The target was the Activator of Hsp90 ATPase homologue 1/2-like C-terminal domain-containing protein from Cyanobacteriota.

Target sequence: MPGLHTDIEIDAPRAAVWQALVHKEDWYRWNTFLFDQAPDRPFRQGHTVNLALRRLERDEKTVLNPLVTHLQPQRCLRWVAKIPGLRSEHVFQLQDIGPQRTKYSHQERLSGPLSRLFLPFIRQDERKGLRRMAQQLKRYVEYDYARERYR

Starting minibinder sequence: HMSFQQIPEQFEANLADPEMSLPEALRDLRRAMRAYRRDRRALRADDDDDDDDDDEAEAAFEEFEEALLR

The predicted pose of the binder on its target:
Amino acid sequence: MPGLHTDIEIDAPRAAVWQALVHKEDWYRWNTFLFDQAPDRPFRQGHTVNLALRRLERDEKTVLNPLVTHLQPQRCLRWVAKIPGLRSEHVFQLQDIGPQRTKYSHQERLSGPLSRLFLPFIRQDERKGLRRMAQQLKRYVEYDYARERYR
Amino acid sequence: HMSFQQIPEQFEANLADPEMSLPEALRDLRRAMRAYRRDRRALRADDDDDDDDDDEAEAAFEEFEEALLR
Repeated sequence: MPGLHTDIEIDAPRAAVWQALVHKEDWYRWNTFLFDQAPDRPFRQGHTVNLALRRLERDEKTVLNPLVTHLQPQRCLRWVAKIPGLRSEHVFQLQDIGPQRTKYSHQERLSGPLSRLFLPFIRQDERKGLRRMAQQLKRYVEYDYARERYR
Repeated sequence: HMSFQQIPEQFEANLADPEMSLPEALRDLRRAMRAYRRDRRALRADDDDDDDDDDEAEAAFEEFEEALLR
């Protein structure tokens, strides 16, 4: 079963992209796909966080409490969220492609007994959500990073 | 209408209900999935039309149902 994937190139160093990605307490400033529900719980390998997602802009939020399975600073964040009959894995990866240029990748894999049933129903909306977040991350980091350098 | 998370939760509750048969739980699940799909289609607006998803969704449910009834 094909996974859900997006990537985008961001004109900023990997450290700047990583900072925006993992400081979920600041997502409210730029991210309309993922929402932090507990700002006092940072991403930490082996620990859960409390999030919500909104696949379409006018959608109701879906609550999730993923377990962080892998956290490699400035390179990779991976989590799994369990819903009855379903397992959702998200993988975020950053790769240098130049001195001030980063490739951001976001993959989602849906598995579990109900995954083949649910995937056709949600895949289009999920792709839109992943892509929307990627575009918002790019816009936020590129413009805010440039403005901070002038200030 | 049920959220994406409520649908599998309701299905598991129905499977645990001693007064609910497996065919009844499957009928309830199919109804909920069809209603969810209808609501998503309405929410997406016209520029996201893909009729192949409806056929794929029905085929996926048939496979799921056959696996459970085996």

All structures and binding effects described here were predicted by computation, not measured.

The first mutant, A60->P + E63->N, was predicted to be damaging relative to the starting design. In the binder's third helix, A60 had only grazed target R116, L117 and P120, while E63 had formed a salt bridge with target R116. The mutant could not be placed reliably on the target. Proline tends to disrupt a helix and asparagine lacks the charge for a salt bridge, so either replacement could have been responsible. The starting design remained the running best.

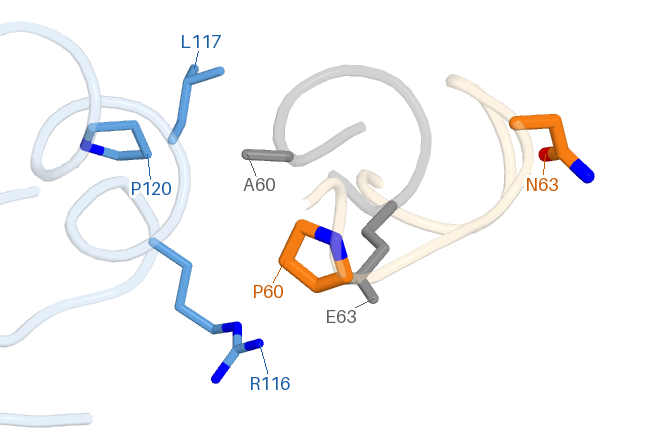
A60->P + E63->N is laid onto the earlier pose beside target R116, L117 and P120, with old side chains in gray, new ones in orange and target residues in blue. These views use one predicted model apiece and draw its polar contacts as dashes; the discussion ignores those that don't recur across predictions.

P8->V, in the binder's first helix, was predicted to be tolerated, without a gain. Proline had rested against target P84 and F118, whereas valine kept only F118. Nearby, binder Q5, I7 and E9 lost their packing against target I83, F118 and P84, respectively. These losses did not explain the unchanged outcome, and proline was retained.

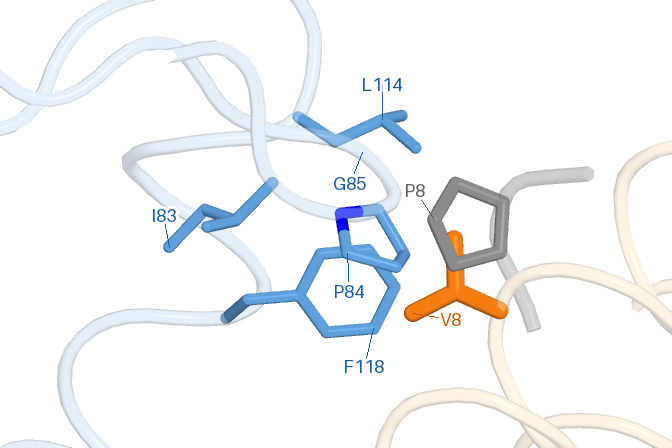
P8->V is shown with target I83, P84, L114 and F118.

With D48->T, the modelled interaction stayed about as strong as before. This binder loop aspartate had scarcely reached target Q124, and threonine both packed against it and formed a hydrogen bond to it. A bond made from a loop may gain little once the costs of displacing water and ordering the chain are paid. The replacement was not kept.

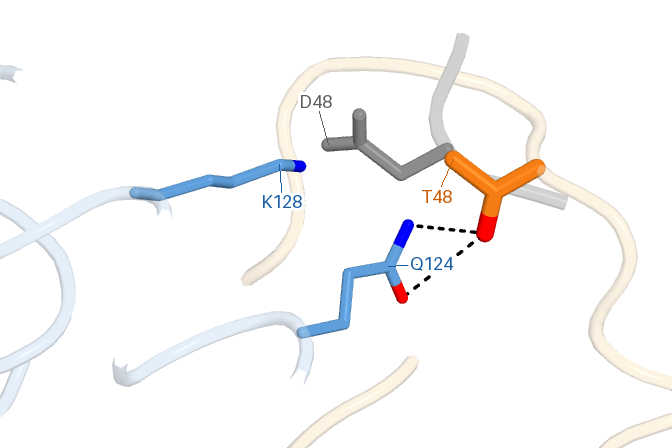
D48->T is shown near target Q124 and K128.

L29->W + R37->S + L43->Y was expected to reduce affinity. All three positions lay in the binder's second helix, where L29 had contacted target L117, R37 had leaned on target F121, and L43 had met target L56 and D59. No dependable binding geometry emerged for the mutant. The larger aromatic rings may have crowded the interface, or serine may have been too short to cover F121, but the effects could not be separated. The mutant was discarded.

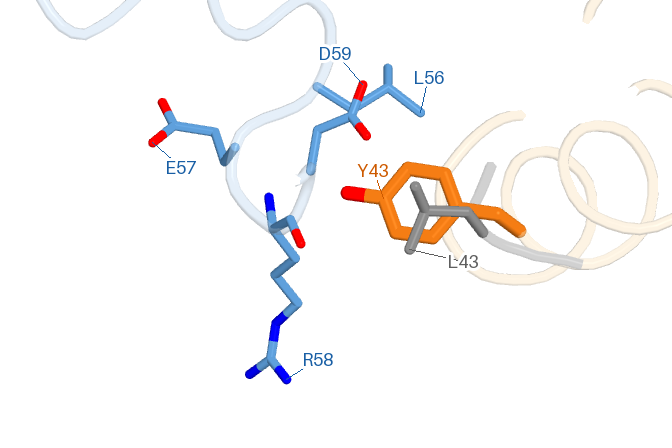
L43->Y is laid onto the earlier pose, with target L56, E57, R58 and D59.

The mutant E9->L + D48->L was computed to be neutral. In the first helix, leucine lay against target P84 just as glutamate had, while in the loop the new leucine lost the aspartate's faint contact with target Q124. The added hydrophobic surface thus found no new partner, and the starting design stayed in place.

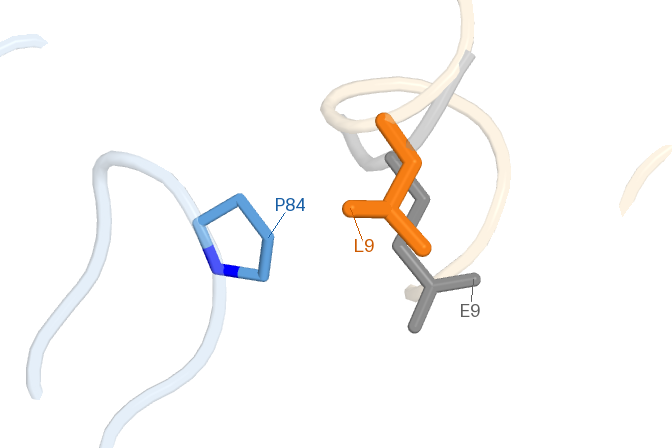
E9->L is shown beside target P84.

E56->D was expected to leave affinity essentially unchanged. Glutamate in the binder's third helix had combined packing against target P120 with a salt bridge to target R123. Aspartate, shorter by a methylene group, kept the salt bridge but gave up the packing, and binder D49 gained a hydrogen bond to target Q124. These changes may have been minor or may have offset each other. Glutamate was retained.

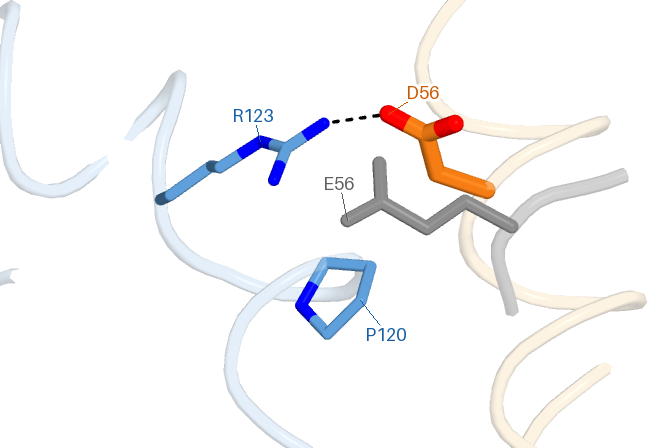
E56->D is shown with target P120 and R123.

D48->S was predicted to be tolerated but was not adopted. Serine made no lasting contact with the target, where aspartate had brushed target Q124. Together with the threonine and leucine mutants, this suggested that the interface depended little on this loop side chain.

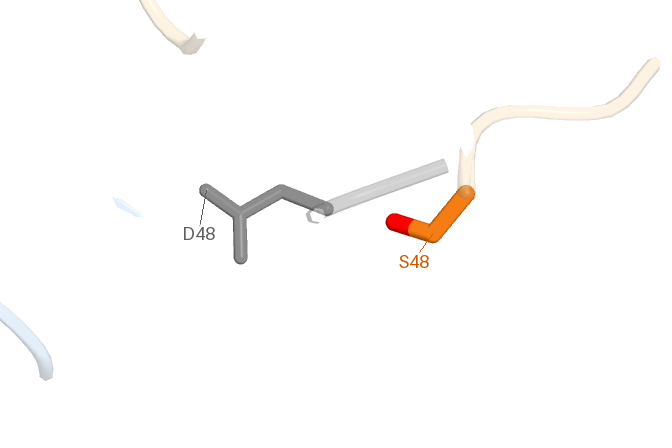
D48->S is shown with the old binder laid onto the new pose and no target residue near enough to draw.

For F4->Q + E56->V + F64->Y, the modelled interface neither improved nor deteriorated appreciably. Binder F4, in the first helix, had nestled among target I83, L86, F118 and I122. Glutamine kept L86 and F118 and added a hydrogen bond to target R55. In the third helix, V56 touched target P120 but could not form the salt bridge to R123, and Y64 preserved the packing against target L114 and L117. Binder P8 also reached target L114, and binder R44 bonded to the backbone of target F121. The new contacts plausibly compensated for the lost ones, and the running best did not change.

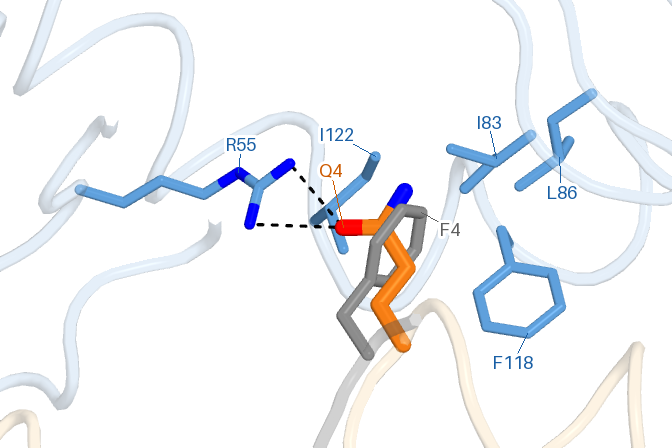
F4->Q is shown among target R55, I83, L86, F118 and I122.

R40->L + A57->V left the modelled interaction about the same. In the second helix, R40 had formed salt bridges with target D59 and D125, whereas leucine only skimmed these residues, L56 and F121. In the third helix, valine added target P120 to alanine's contact with F121. Binder Q5 lost its packing against target I83, and binder R44 its hydrogen bond to target Q124. Either the salt bridges were worth little overall or valine made up for them. Neither replacement was carried forward.

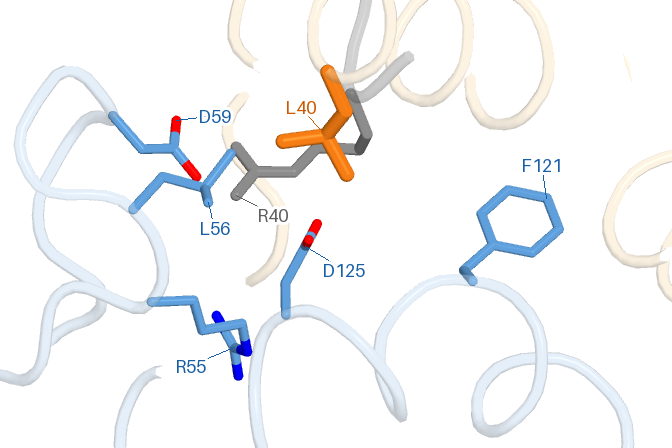
R40->L is shown with target L56, D59, F121 and D125.

Y36->L + E56->D was computed to be neutral and was set aside. Leucine in the second helix contacted target F121 as tyrosine had, suggesting that this contact did not require an aromatic ring. This time D56 lacked the salt bridge to target R123 and only grazed P120, while binder P8 gained contact with target L114. The ion pair at binder position 56 again appeared dispensable.

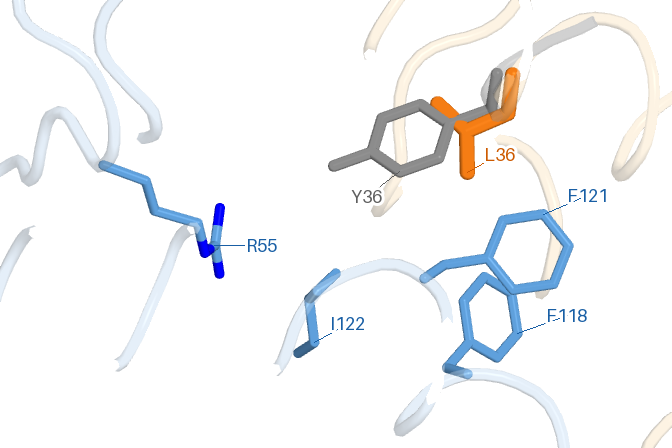
Y36->L is shown with target R55, F118, F121 and I122.

R40->Q + F61->L was expected to enhance affinity greatly, and this mutant became the running best. Glutamine exchanged arginine's salt bridges for hydrogen bonds to the same target residues, D59 and D125. In the third helix, phenylalanine had touched only target L117, whereas leucine reached both L117 and F121. Binder F4, A57 and A60 gained packing against target R55, P120 and L117, respectively, although binder R44 lost its hydrogen bond to target Q124. Such scattered gains suggested that the smaller side chains let the helices settle more closely, with glutamine still offering the acidic residues a polar partner. This mutant alone could not apportion the credit.

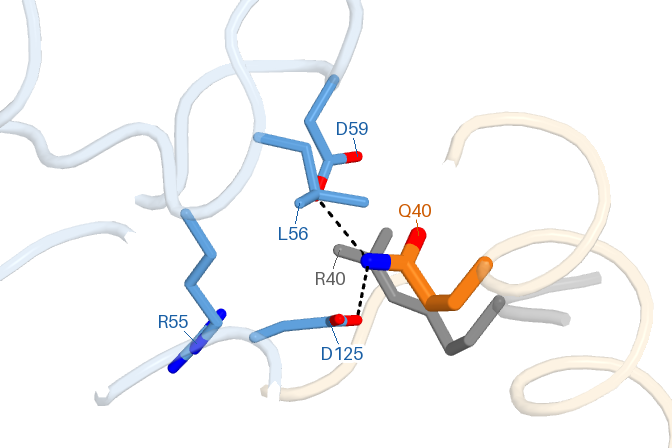
R40->Q is shown with target R55, L56, D59 and D125.

I7->Y was predicted to be severely damaging. Isoleucine in the binder's first helix had packed against target F118, and with tyrosine no reliable complex was obtained. The space beside F118 probably suited a compact aliphatic group and could not accommodate a longer ring with a polar tip, although there were no trustworthy new contacts to confirm this. Isoleucine was kept.

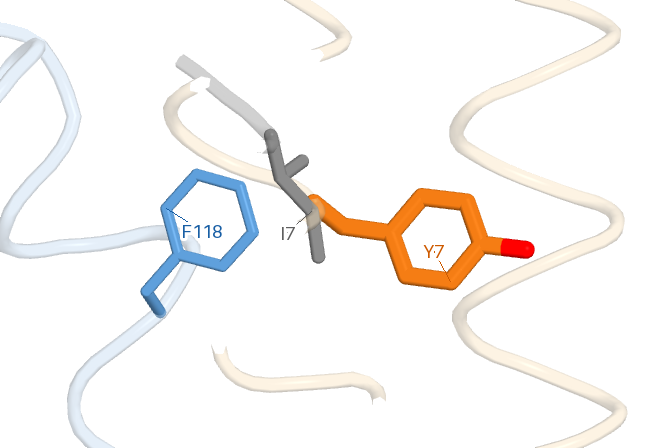
I7->Y is shown beside target F118.

With F4->L + L29->F + A57->E, the modelled interface deteriorated. L4 held on to target F118 and I122 but lost the phenylalanine's contacts with R55 and L86. F29 still met target L117, and E57 still met target P120 and F121. Binder I7 lost target F118, and binder Y36 shifted from target I122 to F121. Thinner packing along the first helix, without the hydrogen bond that Q4 had supplied, was one possible cause. Extra bulk at position 29 or a charge beside nonpolar residues at position 57 could also have contributed. The running best was unchanged.

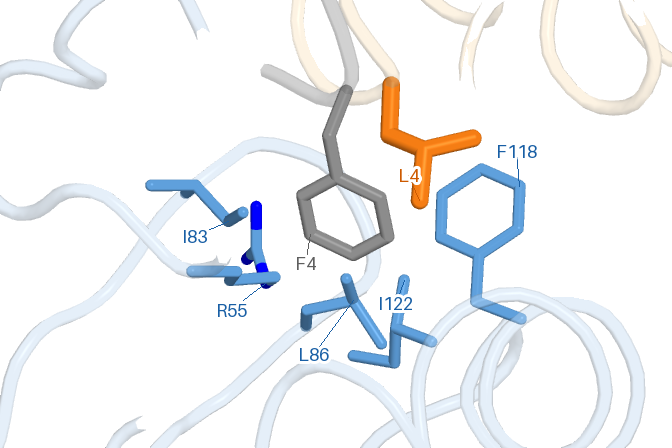
F4->L is shown among target R55, I83, L86, F118 and I122.

A57->Q was computed to be favorable and entered the running best. Glutamine preserved alanine's packing against target P120 and F121 and added a hydrogen bond to the backbone of P120. Its methylene groups could lie along the nonpolar surface while its amide donated to the backbone carbonyl. That bond probably accounted for the gain, and neither the valine nor the glutamate side chain tried here earlier could have donated it.

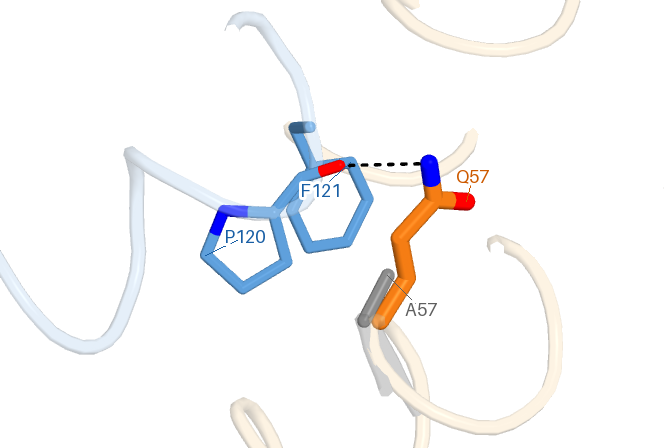
A57->Q is shown with target P120 and F121.

L61->F restored the original residue, and the modelled interaction got weaker. Phenylalanine kept target L117 but lost leucine's contact with F121, and binder A60 no longer packed against target L117. The rigid ring apparently fitted this surface less well than the branched chain. The reversal showed that leucine had a predicted benefit of its own, while leaving the contribution of Q40 unresolved. L61 stayed.

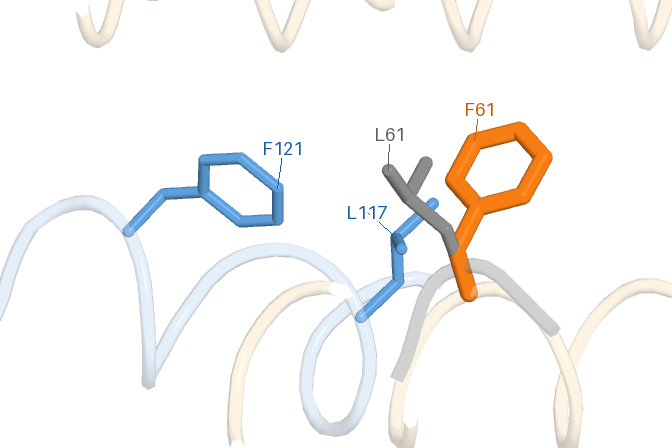
L61->F is shown with target L117 and F121.

E9->Y + E19->A + L26->M was predicted to be advantageous and became the running best. Glutamate at position 9 had touched only target P84, whereas tyrosine covered both I83 and P84, and binder P8 gained contact with target L114. Binder positions 19, in a loop, and 26, in the second helix, had no stable target contact before or after. The broad ring was the likeliest contributor, since it reached further than leucine had at position 9, but indirect effects of the other replacements could not be excluded.

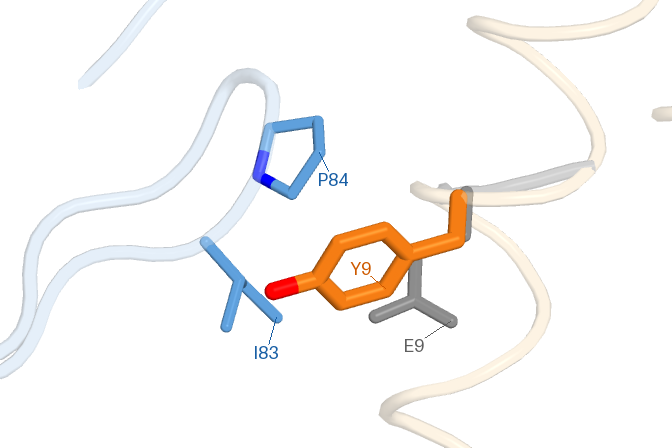
E9->Y is shown with target I83 and P84.

This last mutant was the best design overall. It carried E9->Y + E19->A + L26->M + R40->Q + A57->Q + F61->L, and its confidently modelled interface was greatly improved over that of the starting design.

Final sequence: HMSFQQIPYQFEANLADPAMSLPEAMRDLRRAMRAYRRDQRALRADDDDDDDDDDEQEAALEEFEEALLR

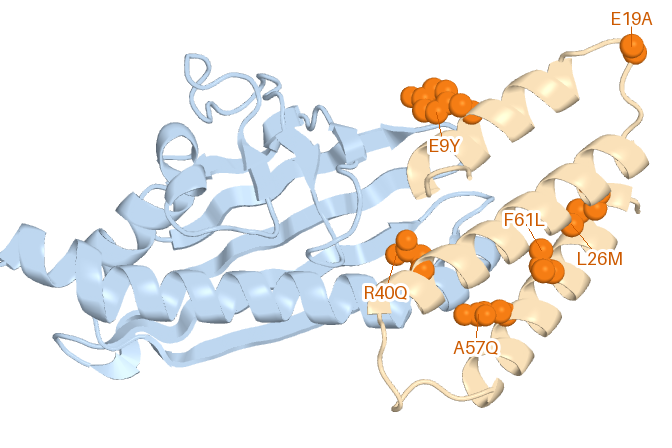
The final complex is shown with the target in pale blue, the binder in pale orange and the side chains that differ from the start as orange spheres.

Taken together, the predictions favored a binder that covered the target's nonpolar stretch of L114, L117, F118, P120, F121 and I122 with closely fitting side chains. Binder F4, I7, P8, F11, L29, M33, Y36, A60, L61 and F64 supplied much of this cover, and the clearest preferences were for branched aliphatic residues at positions 7 and 61. Position 57 favored glutamine, which could both pack and bond to the target backbone. With less certainty, because they arrived with other replacements, the predictions favored an aromatic ring at position 9 over target I83 and P84, and a neutral hydrogen bond donor at position 40 facing target D59 and D125.

Binder R44, D46, E56 and E63 completed the interface through salt bridges with target D125, K128, R123 and R116, respectively, although the charge at position 56 appeared optional and changes at loop position 48 brought no predicted gain. The predictions argued against tyrosine at position 7 and phenylalanine at position 61. From combined replacements only, they also cautioned against proline in the third helix with loss of the E63 charge, bulky aromatic rings at positions 29 and 43, serine at position 37, and leucine at position 4 alongside glutamate at position 57.